# Nanobody edits at the surface of Streptomyces LysW

The nanobody covers a mixed surface on the lysine biosynthesis protein LysW from Streptomyces. Loops and strands present acidic and polar side chains, while short helical stretches add the nonpolar rings of a proline and a tryptophan.

Target sequence: MDKVACAHCGQDWVRCYERKDTGRKFFLCPECESVWDLEDDLQEDTDMYLSEYLLTGDPAKDWEIITPCG

Starting nanobody: EVQLVESGGGLVKPGGSLRLSCAASGFTKSHAPMAWFRQAPGKEREFVSAIYSRGTAFYADSVKGRFTISRDNAKNSLYLQMNSLRAEDTAVYYCARKVATEDGNTVYPYYYWGQGTLVTVSS

Structure prediction before any mutation:
């Protein structure tokens, strides 16, 4: 997939990640932590953030349970 | 150069209120997640609250209903309104901003920390 600038912040590239608990893939801006599901249009803004998507209860642990897509 | 400077700490009686502020300067970006942490003497630093660029907020269970986080993106500022304070809220409170660091294809998040502001809740 070609690099896509974050539609929310414009300050990093959107990247593919995978939840370790479900294997479900999603897209994430590492700067603002905005999240898109696979079906979402990456050119549109999102109101979903990583901690909401993962429901960990502890934003400091979010990155421990995701991994870059293969 | 980048800085996070906390203010608003002080001595307050149990049941009282304080409002903490954090001024960010030198950052060219304003959309990173921001947070408050605290550290009581002899304890590890613990999460208090975090807020995303559009205002979505998260709270540790110990402060839910008593503390309110907010941010002003135009002023690059972060706030914590602390109500119904208790002795166990006594701590140094730190402003923090998430920073994404890239090494090759791997992204590593970490927090940039302020110097801290002391809150003492005591009779």

Numbering is sequential along each chain and follows no antibody scheme. The binder's CDR1 loop lies against target C9, Q11 and E31 to E33. CDR2 covers target H8, Y49 and S51, and CDR3 reaches from E31 and E33 to R15, P59 and W63.

All structures and binding outcomes here come from computation, and none is measured. Each mutant is built on and compared with the working design, the best one so far.

## K29N

K29N is about equal to the starting design by the score and is not kept. In CDR1, the lysine hydrogen-bonds to the backbone of target Q11. Asparagine still touches Q11 but bonds to target E31 instead, apparently an even trade.

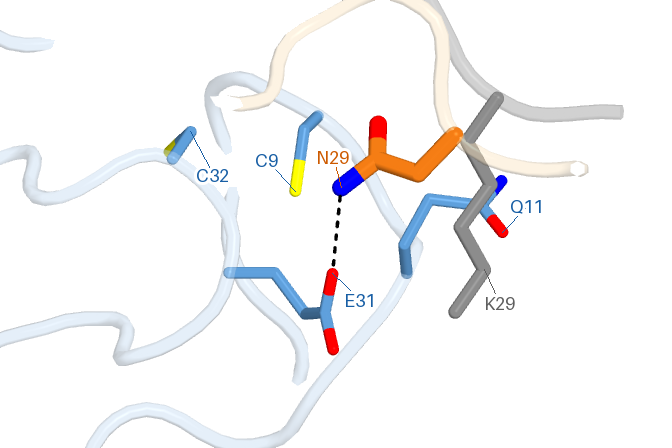
K29N beside target Q11 and E31, with the old side chain gray, the new one orange and target residues blue. Throughout, dashed lines are the polar contacts of just the one model drawn; a bond that most other predictions lack is treated as absent in the text.

## K98R/P109G

K98R/P109G is a better predicted binder and becomes the working design. Both edits are in CDR3. Arginine keeps the lysine's salt bridge to target E33 and hydrogen bond to the P59 backbone, and adds packing against W63, which suits its flat guanidinium group. Glycine gives up most of the proline's contact with that tryptophan. This mutant alone cannot divide the credit.

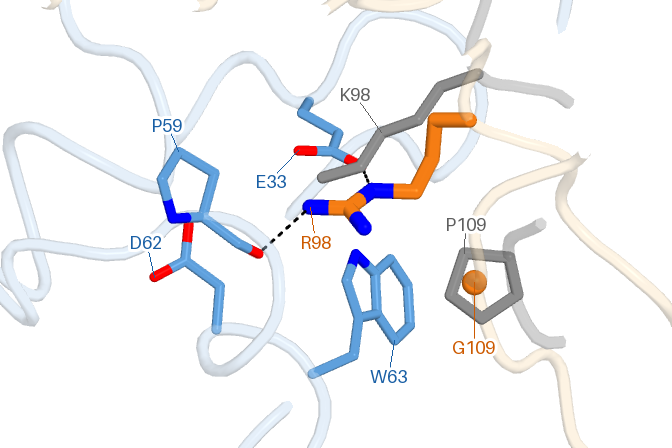
K98R/P109G with target E33, P59, D62 and W63.

## S30Y/Y52K

S30Y/Y52K is far less likely to bind, by the model. Binder S30 in CDR1 hydrogen-bonds to target Q11, while Y52 in CDR2 rests against target Y49 and bonds to S51. The mutant cannot be placed reliably, so crowding at 30 and loss of the ring at 52 are only possible causes.

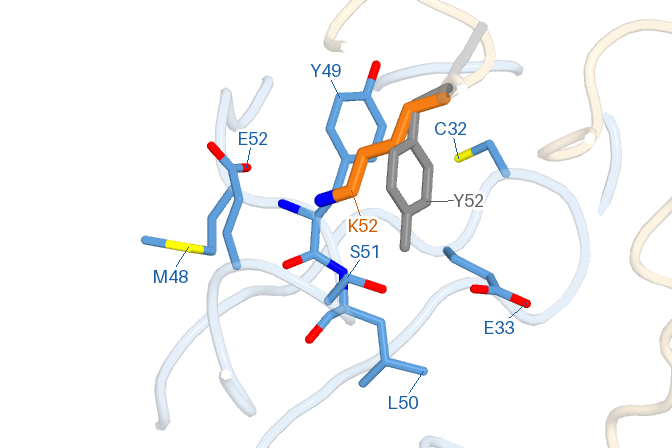
Y52K overlaid on the working design's pose, near target E33, Y49 and S51.

## Y52L

Y52L is inferior by the score. Leucine keeps contact with target Y49 but loses the packing and hydrogen bonds at S51, and binder P33 parts from target C32. A nonpolar side chain seems to do only part of the tyrosine's job.

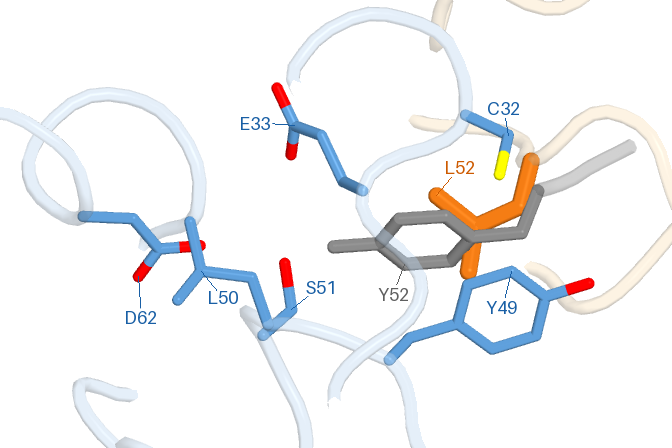
Y52L with target E33, Y49 and S51.

## T106L

T106L is more likely to bind, by the model, and is carried forward. Both side chains at this CDR3 position touch target P68, but the larger, nonpolar leucine probably suits the proline ring better. Elsewhere, binder A50 gains contact with target P59, and binder E102 loses its salt bridge to R15.

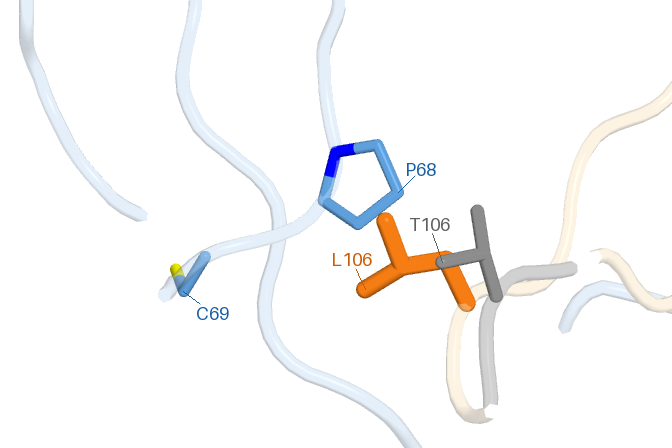
T106L beside target P68 and C69.

## R98I/Y108W

R98I/Y108W is a far poorer predicted binder. Isoleucine cannot supply the arginine's salt bridge to target E33, and tryptophan enlarges a CDR3 side chain that lies against target P68. No dependable complex emerges, and either edit could be responsible.

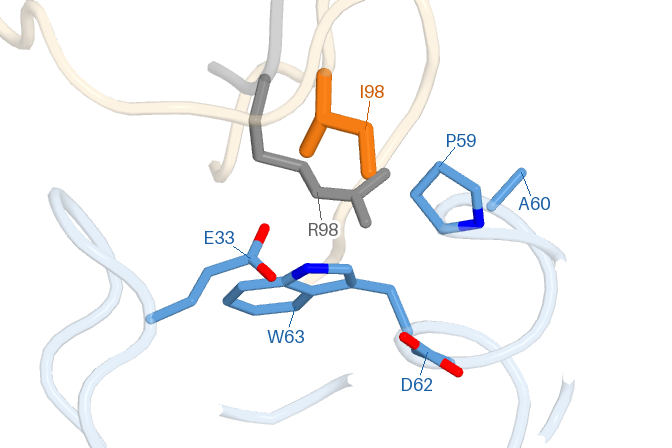
R98I with target E33, P59 and W63.

## R98S/L106W

By the score, R98S/L106W is far inferior. Serine lacks the charge and reach that connect binder R98 to target E33, P59 and W63, while tryptophan adds bulk where the leucine meets P68. The binding geometry is too uncertain to assign new contacts.

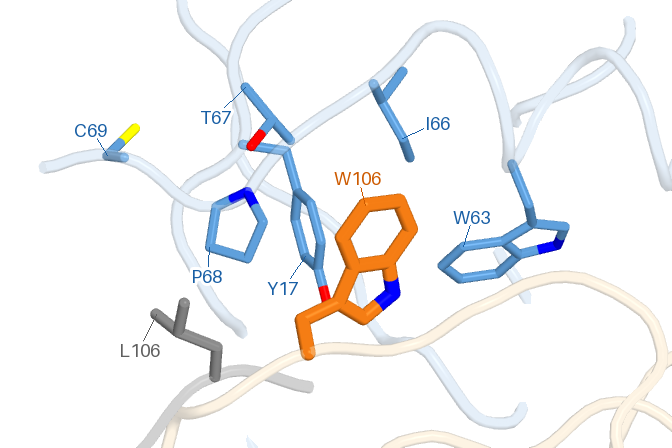
L106W with target Y17, W63 and P68.

## H31L/G109M

H31L/G109M is much less likely to bind, by the model. Binder H31 in CDR1 nestles among target C9, Q11, E31 and C32, with hydrogen bonds to Q11 and E31. Leucine retains only the C9 contact, and neighboring backbone bonds to E31 also go. Methionine reaches target W63, but that does not rescue the pair.

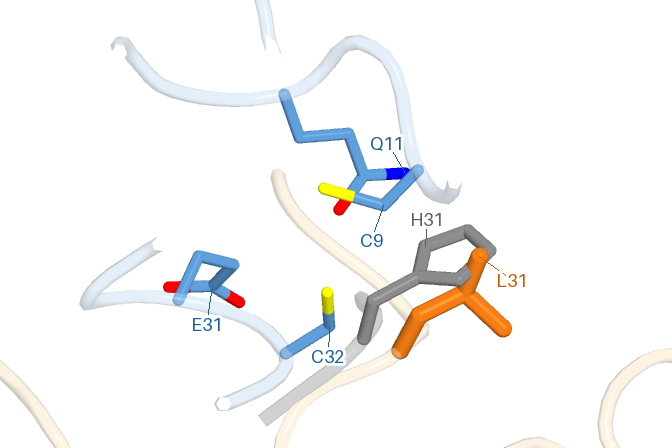
H31L among target C9, Q11, E31 and C32.

## R98N

R98N is a much poorer predicted binder. The short, neutral asparagine cannot form a salt bridge with target E33, and the model finds no convincing placement. Since this edit stands alone, losing arginine could also be enough to explain the earlier isoleucine and serine mutants.

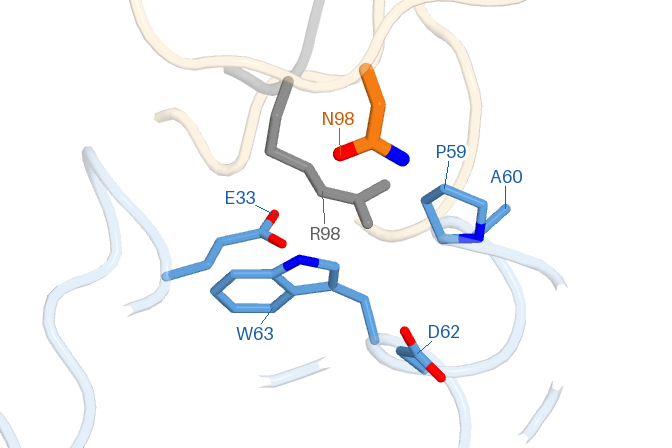
R98N near target E33, P59 and W63.

## L106Y/V107G

L106Y/V107G is inferior by the score. In the working design, L106 touches target P68, while V107 lies against R15 and P30 and bonds through its backbone to Y17. Neither replacement holds a lasting contact, and binder Y108 also leaves P68. This stretch of CDR3 may loosen through the glycine's flexibility, the tyrosine's bulk or both.

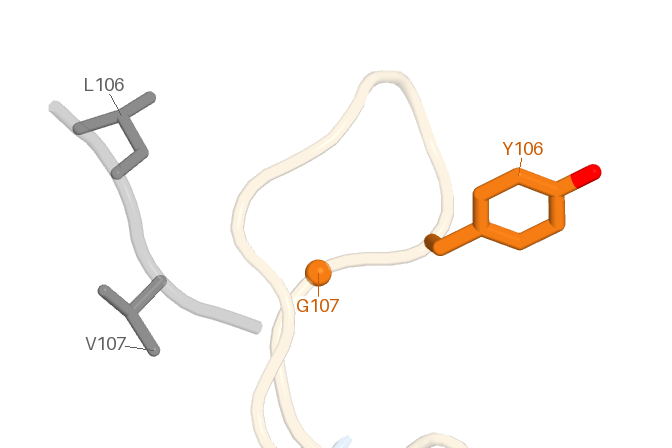
L106Y/V107G with the old binder overlaid on the new pose and no target residue near enough to draw.

## R97L/Y111F

R97L/Y111F is less likely to bind, by the model. In CDR3, leucine forfeits the salt bridge to target E31, while phenylalanine keeps contact with target A60 and adds P59. Binder K29 and S30 also lose hydrogen bonds to Q11. The polar losses appear to outweigh the added packing.

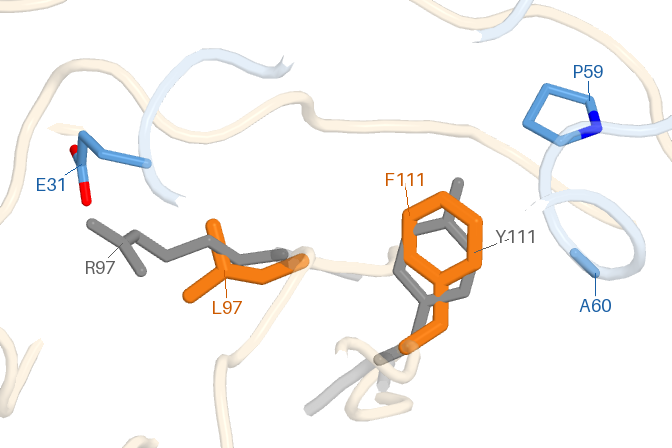
R97L/Y111F with target E31, P59 and A60.

## S30P/H31D

S30P/H31D is far inferior by the score. Both original residues hydrogen-bond to target Q11 and E31. Proline removes a hydroxyl and a backbone NH, and aspartate would bring negative charge near E31. Either could disrupt CDR1, though there is no trustworthy pose to confirm it.

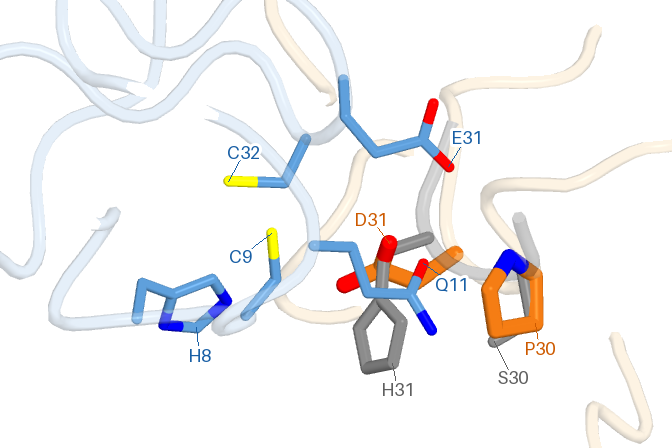
S30P/H31D overlaid on the working design's pose, near target C9, Q11 and E31.

## R98K

R98K, a return to the starting residue, is a poorer predicted binder. Lysine keeps the salt bridge to target E33 but loses the W63 packing and the bond to the P59 backbone. Charge seems to matter most here, since asparagine fares far worse, with the arginine's shape adding something further.

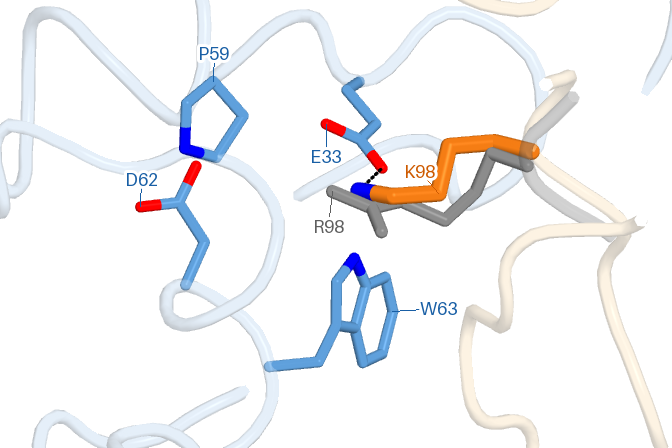
R98K with target E33, P59 and W63.

## G109P

G109P, also a reversion, is far less likely to bind, by the model. Proline touches target W63 more fully, yet binder L106 leaves P68 and V107 loses its backbone bond to Y17. Binder E102 regains its bridge to target R15 but nears the like-charged D12. The rigid proline may bend CDR3 into a less suitable shape.

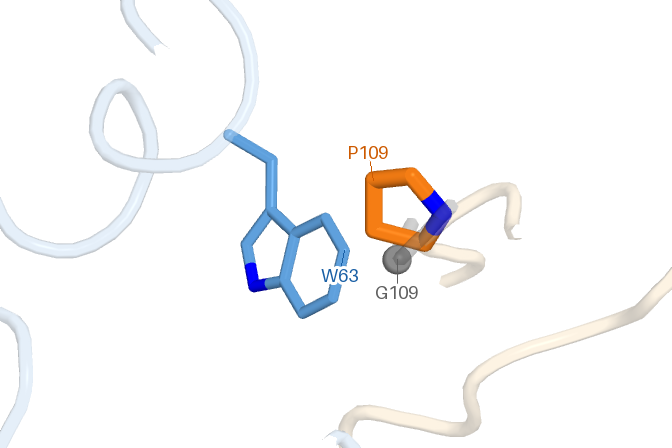
G109P beside target W63.

## Y52G

Y52G is a far poorer predicted binder. The tyrosine lies against target E33, Y49 and S51 and bonds to the S51 backbone, whereas glycine only grazes Y49. Together with the milder loss for leucine, this suggests that both bulk and hydrogen bonding count.

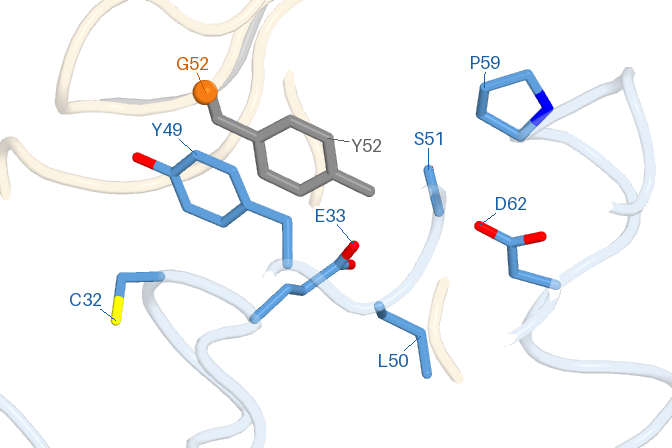
Y52G near target E33, Y49 and S51.

## S53F/T56W

S53F/T56W is superior by the score and becomes the working design. In CDR2, T56 touches only target Y49, while tryptophan spreads across Y49, S51 and E52. Position 53 goes from marginal contact to none that persists. Binder Y52 gains a hydrogen bond to target E33, although binder F58 leaves E52. The broad indole is the likelier source of the gain, but neither edit is tested alone.

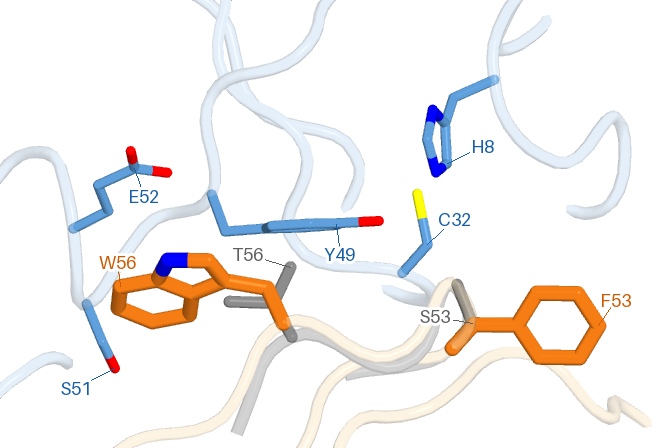
S53F/T56W with target H8, Y49, S51 and E52.

## K29S/G109P

K29S/G109P is a poorer predicted binder. Serine bonds to target E31 but gives up the salt bridge to D12 and the bond to the Q11 backbone, and binder S30 loses its hydrogen bonds too. Proline again meets target W63. Because G109P is harmful alone, the serine's share is unclear.

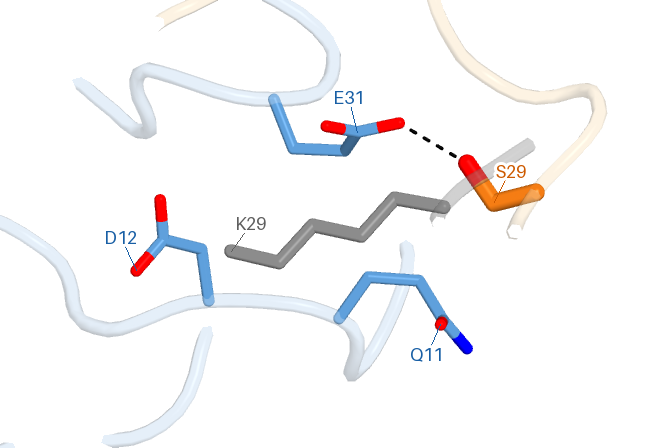
K29S with target Q11, D12 and E31.

## K29E/Y52S

By the model, K29E/Y52S is much less likely to bind. Glutamate reverses the charge beside target D12 and E31, and serine removes the ring that covers Y49 and S51. Repulsion and lost packing are plausible causes, but the mutant's placement is unresolved.

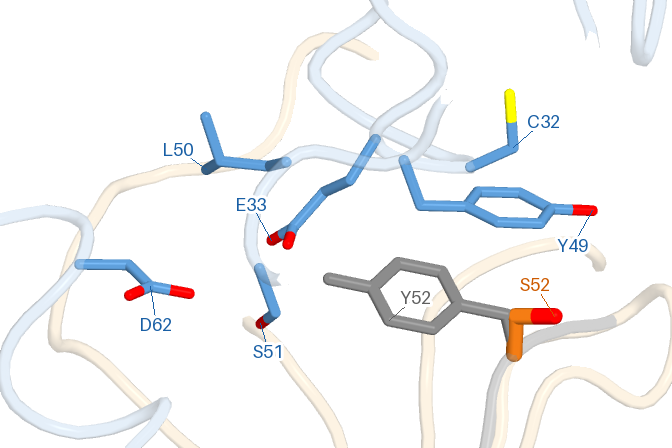
Y52S overlaid on the working design's pose, near target E33, Y49 and S51.

## R54N/G109A

R54N/G109A is about as good a predicted binder as the working design, which stays unchanged. In CDR2, asparagine trades the arginine's contacts with target H8 and salt bridge to D45 for packing and hydrogen bonds at Y49. Alanine touches target W63, and binder R98 adds a salt bridge to D62. Gains and losses appear to balance.

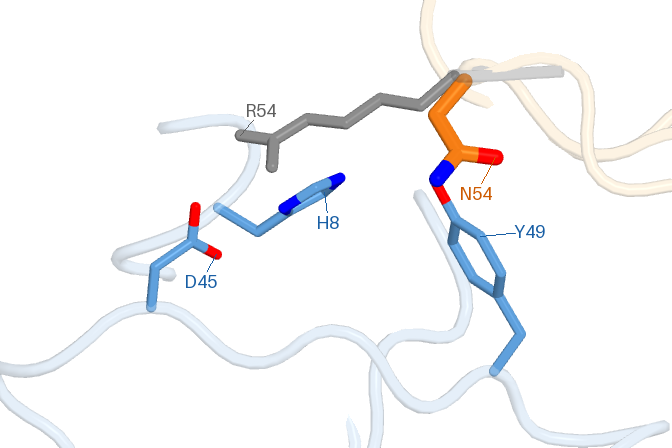
R54N with target H8, D45 and Y49.

## S53F/T56W/K98R/T106L/P109G

The best design of the series combines these edits. It is a far better predicted binder than the start, and its interface is modelled with confidence.

Final nanobody: EVQLVESGGGLVKPGGSLRLSCAASGFTKSHAPMAWFRQAPGKEREFVSAIYFRGWAFYADSVKGRFTISRDNAKNSLYLQMNSLRAEDTAVYYCARRVATEDGNLVYGYYYWGQGTLVTVSS

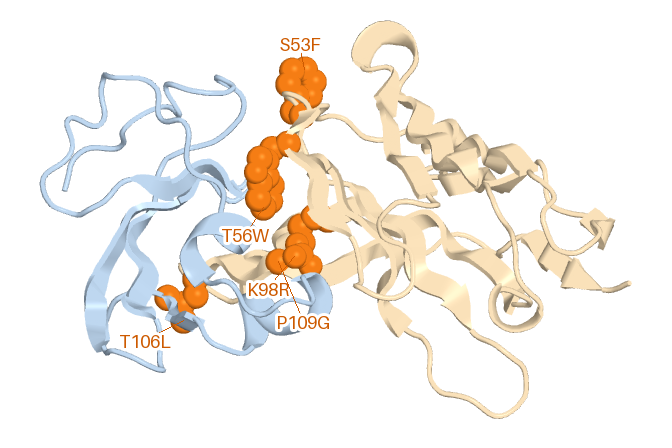
The final complex, with the target pale blue, the binder pale orange and side chains that differ from the start as orange spheres.

## What LysW wants from a binder

The predictions favor positive charge facing the target's glutamates. The clearest case is arginine at binder position 98, which pairs with target E33 while reaching P59 and W63. Binder R97 pairs with E31, and S30 and H31 hydrogen-bond to Q11 and E31, though the evidence for these positions comes from paired edits.

Around target Y49 and S51, the predictions favor aromatic side chains: tyrosine at binder position 52, with both ring and hydroxyl, and probably tryptophan at 56. In CDR3 they favor leucine at 106 against target P68, probably valine at 107, and a small residue at 109, either glycine or perhaps alanine. Binder positions 29 and 54 appear able to exchange one polar contact for another.

The predictions weigh against neutral replacements at binder position 98, smaller nonaromatic residues at 52 and proline at 109. Less certainly, they disfavor acidic CDR1 residues near target D12 and E31. Added contact with target W63 is favored only when the surrounding loops keep their hold.